The starting design was an antibody Fv set against a DUF2188 domain-containing protein from Micrococcales, covering a strand, the loop after it and a neighbouring helix. No experimental measurements were used, so the structures and binding effects here are all computational predictions.

Target sequence: MSSPRRTTPAHIRFEAHDADWMIATIDDVRIVAAPVPTEQVDAAIGEIVSQLGVRAHIEIHHVDGTIDRRVAHPRQDAEPEEPRT

Starting Fv: VH: QVQLVESGGVVVQPGGSLRLSCAASGFTFSDSPMHWVRQAPGKGLEWVSLIFGGPDMTHYSDSVKGRFTISRDNSKNSLYLQMNSLRTEDTALYYCAKGDTEGFLNIILDAWGQGTLVTVSS VL: QSVLTQPPSASGTPGQRVTISCSGSSANIGINFVNWYQHLPGTAPKLLIYSNNKRPSGVPDRFSGSKSGTSASLAISGLQSEDEADYYCAAYASDFRVVFGGGTKLTVL

In silico complex, binder last:
Amino acid sequence: MSSPRRTTPAHIRFEAHDADWMIATIDDVRIVAAPVPTEQVDAAIGEIVSQLGVRAHIEIHHVDGTIDRRVAHPRQDAEPEEPRT
Amino acid sequence: QVQLVESGGVVVQPGGSLRLSCAASGFTFSDSPMHWVRQAPGKGLEWVSLIFGGPDMTHYSDSVKGRFTISRDNSKNSLYLQMNSLRTEDTALYYCAKGDTEGFLNIILDAWGQGTLVTVSS
Amino acid sequence: QSVLTQPPSASGTPGQRVTISCSGSSANIGINFVNWYQHLPGTAPKLLIYSNNKRPSGVPDRFSGSKSGTSASLAISGLQSEDEADYYCAAYASDFRVVFGGGTKLTVL
């Protein structure tokens, strides 16, 4: 019998180390392999959620003390191209 | 071309101290995470330590934590390992390795030096 | 004892396909990518496979990697005498630590 796939949503927290860098945890564990450049947080969310295969509740704790909260979903396979202006 | 050249490996007594150096060239040193990896005689590779280029953060294996200190001098393209309270099990060939992140869930060691031998014996 | 488990040895004859296993846990291989390093005696180790199944420039396509669950596999098809080396799997573990397998000595008969 194979191990079941993860089905529970993940909790992903980004906490500012400084203005330029975020430290990410998944379910309170530092699974993310490196500090994340602040401008690359969205790309990091996409990769992590794609790898986990489950939706995630995201918290982003900015250096100024504000907290951004989101829900991210695993990427669907190829989407139709949207027209450009 | 990436080059990494380690130096400073010698014979030292238990309880002693030693500082290893690694001279780097052929890449933007300040951008790269840098690692030490060691191989004891007849054994496999063991990761020792990591220092990031930015932010200035360091990490250690449990086997060396509290005894070894990794550092870098970006103006000299140099990586260092200060080894204190040395034990016979620290005897190993010590490699300097250039890190890179491949995405956000991987660390790779994409270039390695030839190693410098540290022997801890009385 | 290494955190990642590999067989200590493997062997094959020229032209054969050989696989080398790497067993880890949910804390490393289960969530993170696996890399493979080739270590020829007397030389620096070199990156052979990264991100489970990708080859750096200069690595022949007879080397391939795969990952399933908490385990990974390196396959070498068309075995050649120069493939005789030590092979190590590696993965990120939490808190910015890297773990290696114990290594597999491949002998080409």

H: and L: mark the heavy and light chains, numbered sequentially rather than by an antibody scheme; residues without a prefix are the target's. CDR-H3 lay between the target's loop and helix. H:Phe104 made a backbone hydrogen bond with Ala33 and packed against Val36, Ala44 and Glu47, while H:Leu105 met Val32, Ile48 and Gln51. CDR-H2 covered His17, Trp21, Ile23 and Pro35, and the light chain ran along Arg30 to Pro35, mainly through L:Tyr92 and L:Phe96. This design was the first reference, meaning the best so far, on which each round was built and against which it was judged.

Round 1 combined H:F52P with H:L105I, and predicted binding was reduced. H:Phe52 in CDR-H2 had rested on Ala34 and Pro35, whereas proline made no lasting contact. Isoleucine at H:105 kept Ile48 and Gln51 but lost Val32. Both mutations gave up nonpolar packing on the target's loop, a plausible cost that a few new contacts elsewhere did not offset.

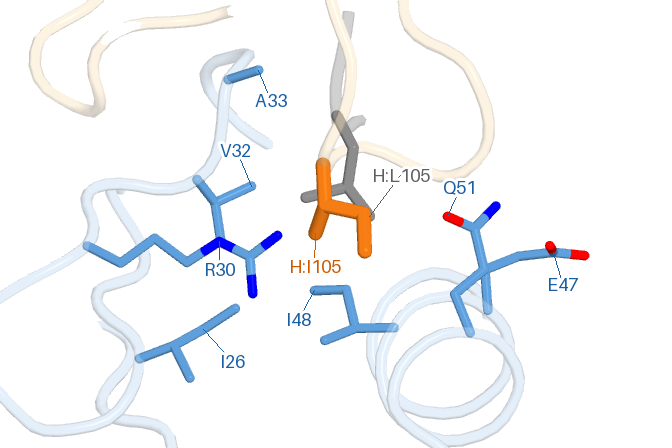
H:L105I is shown near Val32, Ile48 and Gln51, with the old side chain gray, the new one orange and target residues blue. Only one of the repeated predictions is pictured each time, with dashes for its possible hydrogen bonds; the text follows the consensus of the predictions, so the two can differ.

Round 2 paired L:I31V with L:S94T and gave a predicted gain. In CDR-L1, L:Ile31 had touched the target's Ile31, Leu52 and Gln51; the shorter valine instead packed against Arg30 and hydrogen-bonded to it through the backbone. Threonine at L:94, like serine, only grazed the strand. Meanwhile H:Phe104 gained packing and a backbone hydrogen bond with Ala34, while losing its hydrogen bond to Glu47. A better seating along the strand and loop may explain the result, though neither mutation can be credited alone. Both were carried into the new reference.

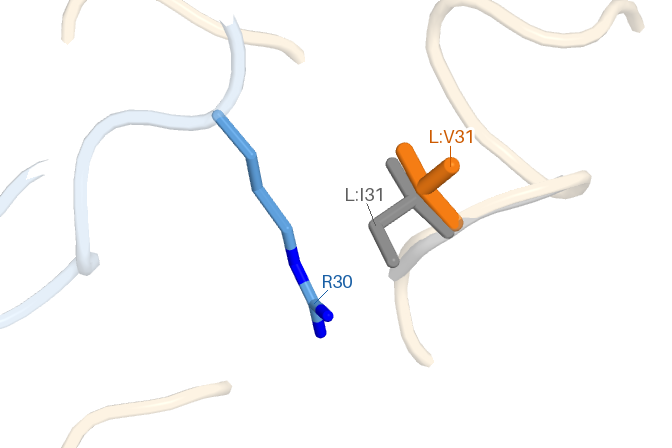
L:I31V is shown beside Arg30, with the old binder laid onto the new pose.

With H:F104Y and L:D95W in round 3, the modelled interface deteriorated. Tyrosine kept the helix contacts and reached Val32, but lost both packing and backbone bonding with Ala34, and neighbouring H:Leu105 came off Val32 and Ile48. Tryptophan in CDR-L3 packed on Ile31, which aspartate had only brushed. The added hydroxyl may have unsettled CDR-H3 in its largely nonpolar site.

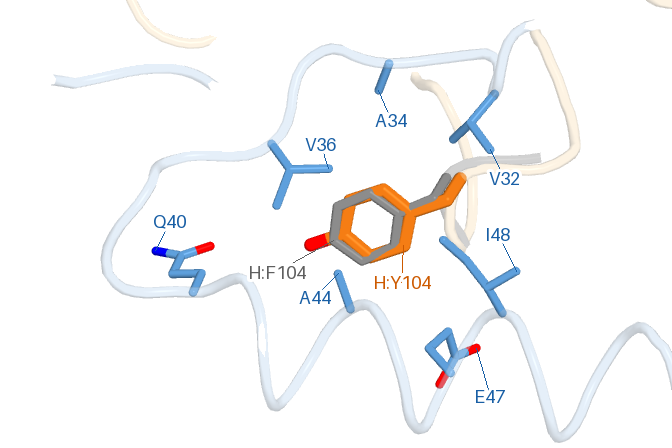
H:F104Y is shown among Val32, Ala34, Val36, Ala44, Glu47 and Ile48.

Round 4 introduced H:E102P alone, which was superior by the score. This CDR-H3 glutamate had formed a salt bridge with Arg84 near the target's C-terminus, but also sat close to the like charge of Glu81. Proline had no persistent target contact, and the other heavy-chain contacts with Arg84 vanished too, while H:Gly103 gained a backbone hydrogen bond to Gln51. Removing the repulsion or stiffening the loop could have helped; the salt bridges were evidently dispensable. The reference now included H:Pro102.

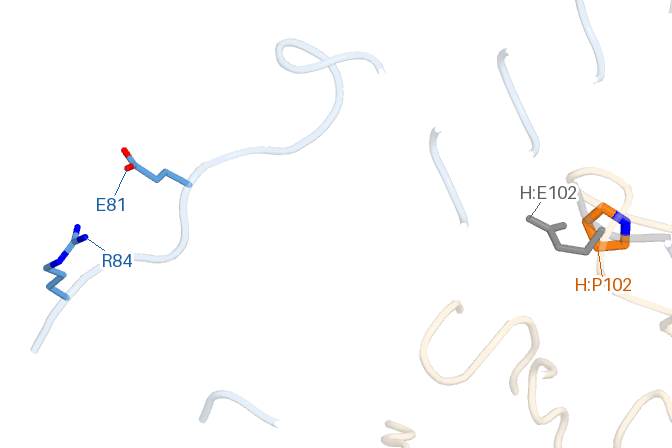
H:E102P is shown with Glu81 and Arg84.

H:G54R, in round 5, produced a predicted loss. Glycine in CDR-H2 had scarcely reached Trp21, whereas arginine packed against it, and the light chain added contacts with Ile31 and Ala34. These contacts do not explain the loss. Possibly the turn depends on backbone angles that glycine adopts most easily.

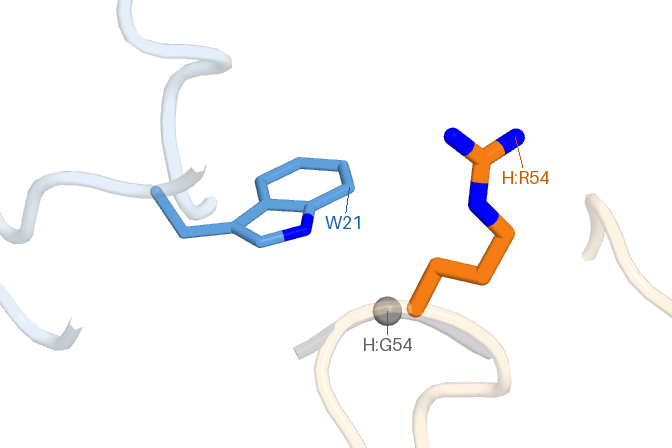
H:G54R is shown next to Trp21.

Round 6 brought together H:T101S and L:Y92R, and predicted binding was sharply reduced. H:Thr101 had packed on Ala34, while L:Tyr92 had packed on Ala33 and hydrogen-bonded to the backbone of Ile31. The mutant could not be placed on the target with confidence, so its contacts are unknown. A flexible cation would seem a poor substitute for a ring on this nonpolar stretch, especially near Arg30.

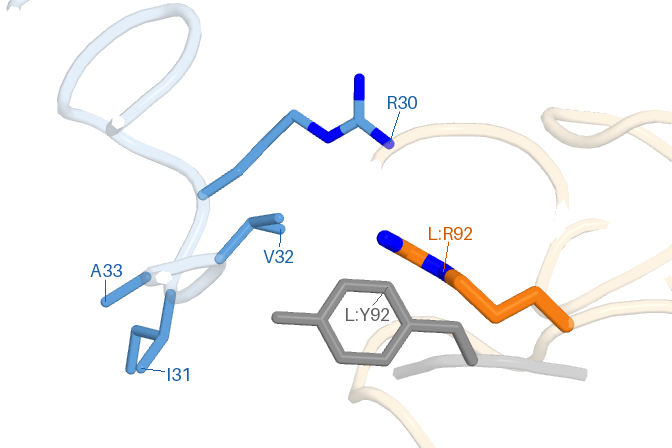
L:Y92R is shown with Arg30, Ile31, Val32 and Ala33.

In round 7, H:G103K with H:N106L was far inferior by the score. Lysine packed against Gln51 but lacked glycine's backbone hydrogen bond to it, and leucine stayed as marginal to Ala33 as asparagine had been. Between them, H:Phe104 lost its packing on Ala34 and H:Leu105 lost Val32, suggesting that the tip of CDR-H3 had been distorted.

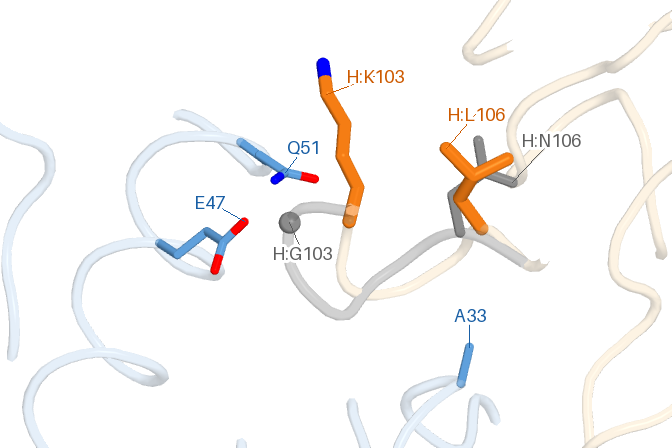
H:G103K and H:N106L are shown with Ala33, Glu47 and Gln51.

A large predicted loss followed H:F52G and H:N106I in round 8. Glycine removed the ring that had covered Pro35, and isoleucine, like asparagine, hardly met Ala33. H:Leu105 picked up Leu52, to no avail. Aromatic rings stack well on proline, so uncovering Pro35 was a likely cost, although H:Asn106 may also have supported its own loop.

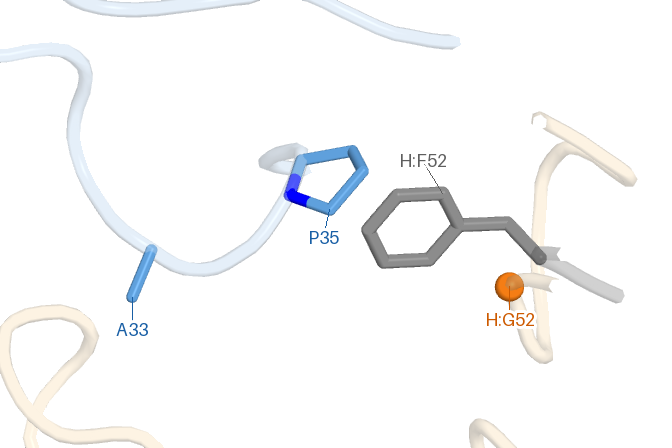
H:F52G is shown near Ala33 and Pro35.

Round 9 made H:I107V and L:F96V, and the design was inferior by the score. H:Ile107 had packed on Ala33, which valine only just reached. L:Phe96 had spanned Ile23, Ile31 and Ala33, but valine retained Ile31 alone. Although H:Thr101 gained a contact with Ala33, the smaller side chains probably left this hydrophobic patch underfilled.

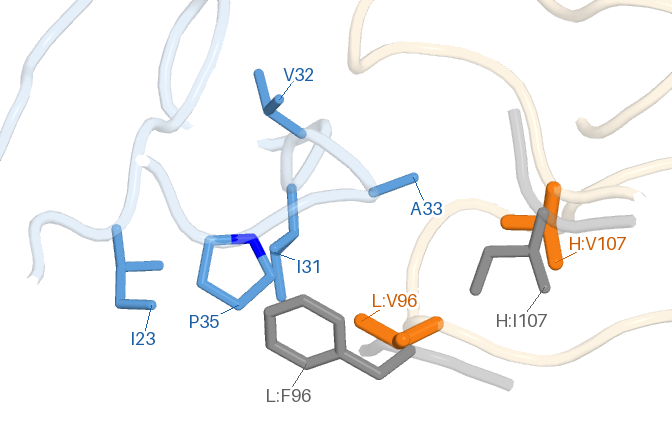
L:F96V and H:I107V are shown with Ile23, Ile31, Val32, Ala33 and Pro35.

The modelled interface deteriorated badly in round 10, with H:F52I and H:G103D. Isoleucine still covered Pro35 and added Trp21. Aspartate kept the backbone hydrogen bond to Gln51 but brought a negative charge close to Glu47. The pose shifted, H:Pro55 left His17, and H:Phe104 lost its hold on Ala34. Repulsion may have contributed, as may the loss of glycine itself.

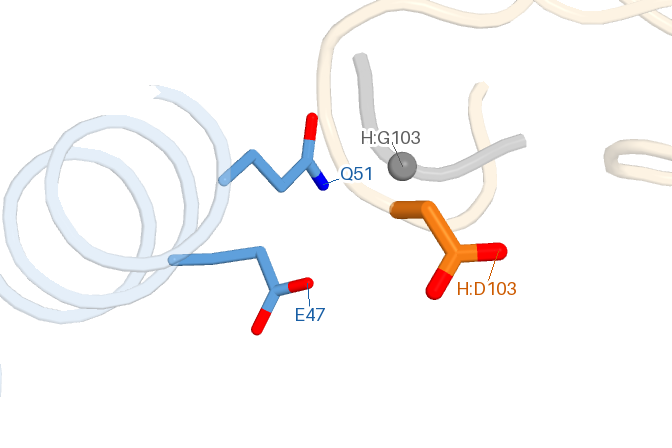
H:G103D is shown beside Glu47 and Gln51.

Round 11 combined H:T101S with L:Y92F, for a predicted loss. Serine, lacking threonine's methyl group, only skimmed Ala33 and Ala34. Phenylalanine packed on Ile31 and Ala33 but had no hydroxyl to bond with the Ile31 backbone, and H:Phe104 disengaged from Ala34. Since round 6 shared the serine and fared much worse, arginine at L:92 appears considerably more disruptive than phenylalanine.

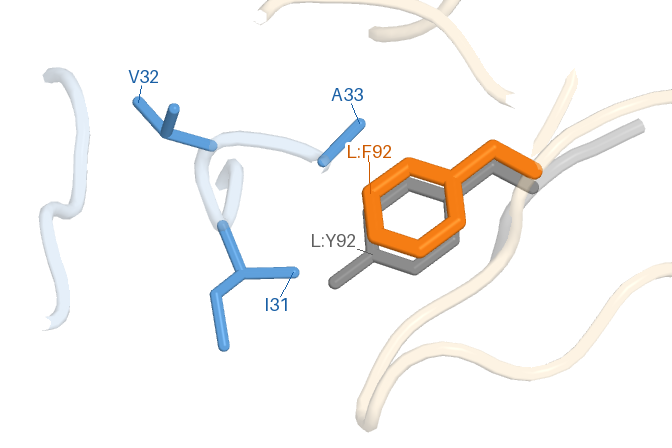
L:Y92F is shown with Ile31, Val32 and Ala33.

After H:G103K and H:F104V in round 12, predicted binding was greatly reduced. Lysine lost the bond to Gln51 and merely brushed Ala33. Valine kept the backbone bond with Ala33 and touched Val32, Glu47, Ile48 and Gln51, but gave up Ala34, Val36 and Ala44. H:Leu105 also lost Val32 and Ile48. Valine was probably too short to bridge loop and helix, though the lysine had already featured in another large loss.

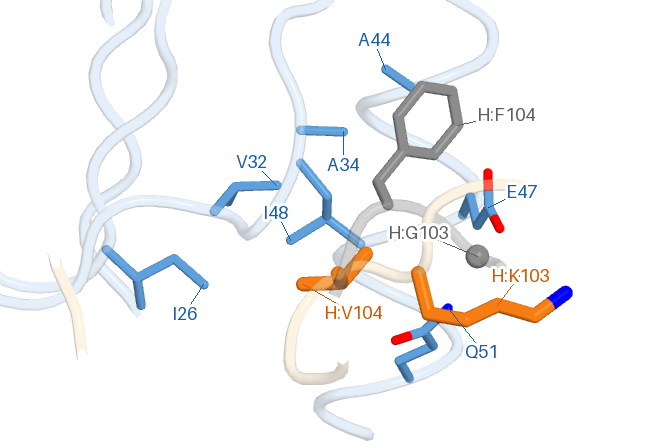
H:F104V and H:G103K are shown among Val32, Ala34, Ala44, Glu47, Ile48 and Gln51.

Round 13, H:G54A with H:T101N, came out inferior by the score. Alanine packed on Trp21 where glycine had hardly reached, and asparagine kept threonine's Ala34 contact while adding a hydrogen bond to the Ala33 backbone. However, H:Gly103 lost its bond to Gln51 and H:Phe104 lost Ala34. The new contacts may have come at the expense of more useful ones.

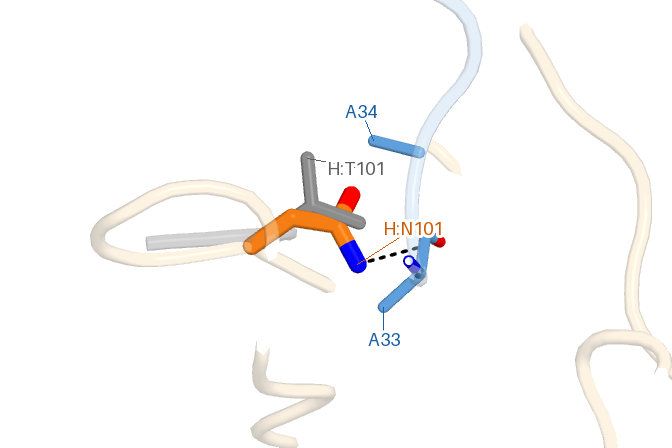
H:T101N is shown against Ala33 and Ala34.

H:L105I and L:F33Y caused a large predicted loss in round 14. Tyrosine in CDR-L1 hydrogen-bonded to Gln51, which phenylalanine had only grazed. Isoleucine, though, kept just Gln51 and lost Val32 and Ile48. Val32 had also been lost in round 1, hinting that branching close to the backbone fits this hydrophobic site less well than leucine's shape.

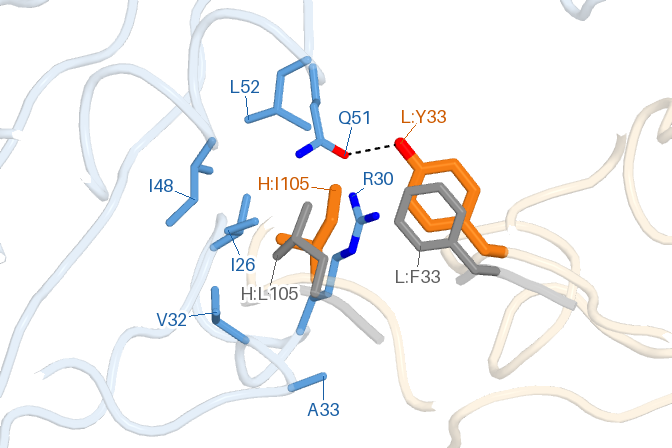
H:L105I and L:F33Y are shown with Val32, Ile48, Gln51 and Leu52.

In round 15 the mutations were H:F104L and L:F96M, and the modelled interface deteriorated. Leucine preserved the backbone bonds with Ala33 and Ala34 and most of the packing, but missed Val36. Methionine held Ile31 while losing Ile23 and Ala33, as valine had. Hydrophobicity alone apparently did not replace the breadth of a ring at one or both positions.

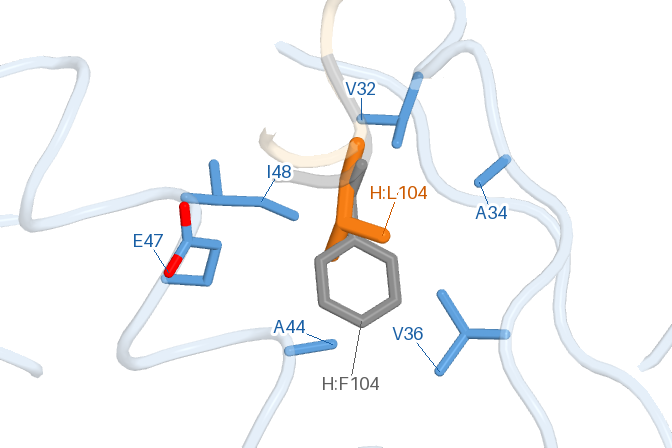
H:F104L is shown among Ala34, Val36, Ala44, Glu47 and Ile48.

Round 16 tested H:F104W by itself, and predicted binding was essentially unchanged. Tryptophan kept phenylalanine's packing, extended it to Pro37 and hydrogen-bonded to Glu47, but lost the backbone bond with Ala34. Elsewhere, L:Lys54 formed a salt bridge with Glu79. The site seemed to have room for a larger ring, with gains and losses roughly cancelling, and the reference kept phenylalanine.

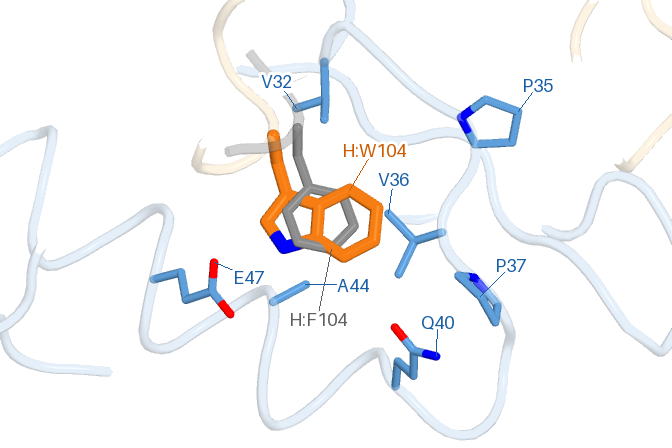
H:F104W is shown with Val36, Pro37, Ala44 and Glu47.

H:G54Q and H:G103N, in round 17, left the design far inferior by the score. Glutamine packed on Trp21, and asparagine exchanged glycine's backbone hydrogen bond to Gln51 for packing against it. As with earlier replacements of these glycines, extra side-chain contact brought no benefit, which suggests that loop geometry mattered more.

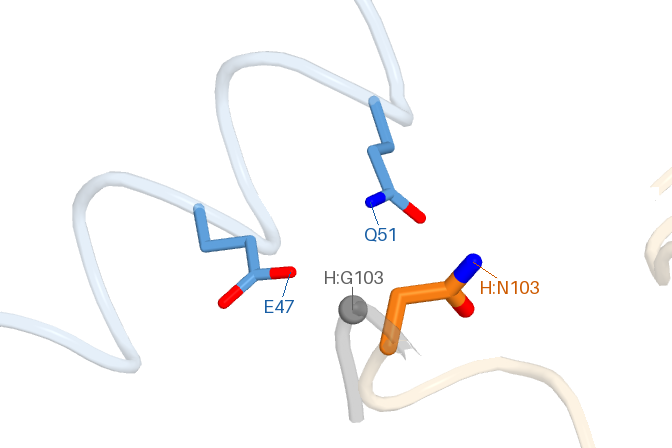
H:G103N is shown beside Glu47 and Gln51.

The best design overall was the round 4 reference, carrying L:I31V, L:S94T and H:E102P. It was far superior to the start by the score, and its interface was predicted with confidence.

Final Fv: VH: QVQLVESGGVVVQPGGSLRLSCAASGFTFSDSPMHWVRQAPGKGLEWVSLIFGGPDMTHYSDSVKGRFTISRDNSKNSLYLQMNSLRTEDTALYYCAKGDTPGFLNIILDAWGQGTLVTVSS VL: QSVLTQPPSASGTPGQRVTISCSGSSANIGVNFVNWYQHLPGTAPKLLIYSNNKRPSGVPDRFSGSKSGTSASLAISGLQSEDEADYYCAAYATDFRVVFGGGTKLTVL

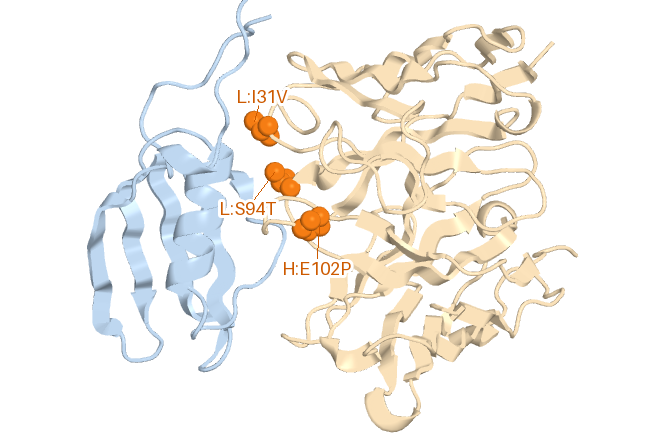
The whole final complex is shown with the target pale blue, the binder pale orange and the side chains that differ from the start as orange spheres.

For this target, the predictions favor nonpolar packing around the Val32 to Val36 loop, backed by hydrogen bonds to the exposed main chain. CDR-H3 did best with phenylalanine or tryptophan at H:104 bridging loop and helix, leucine at H:105 against Val32 and Ile48, and H:Thr101 and H:Ile107 on Ala34 and Ala33. On the flanks, the favored residues were H:Phe52 over Pro35, L:Phe96 across Ile23, Ile31 and Ala33, and L:Tyr92 with its bond to the Ile31 backbone. H:Pro55 and H:Met57, never varied, covered the His17 side, while L:Val31 and L:Asn32 held Arg30.

The predictions also favor proline over glutamate at H:102, and glycine at H:54 and H:103. They argue against shrinking the hydrophobic contacts, placing arginine at L:92 or an acid beside Glu47, and adding contacts that pull H:Phe104 off Ala34. Most of these preferences came from paired mutations and remain inferences; only H:E102P, H:G54R and H:F104W were tested alone.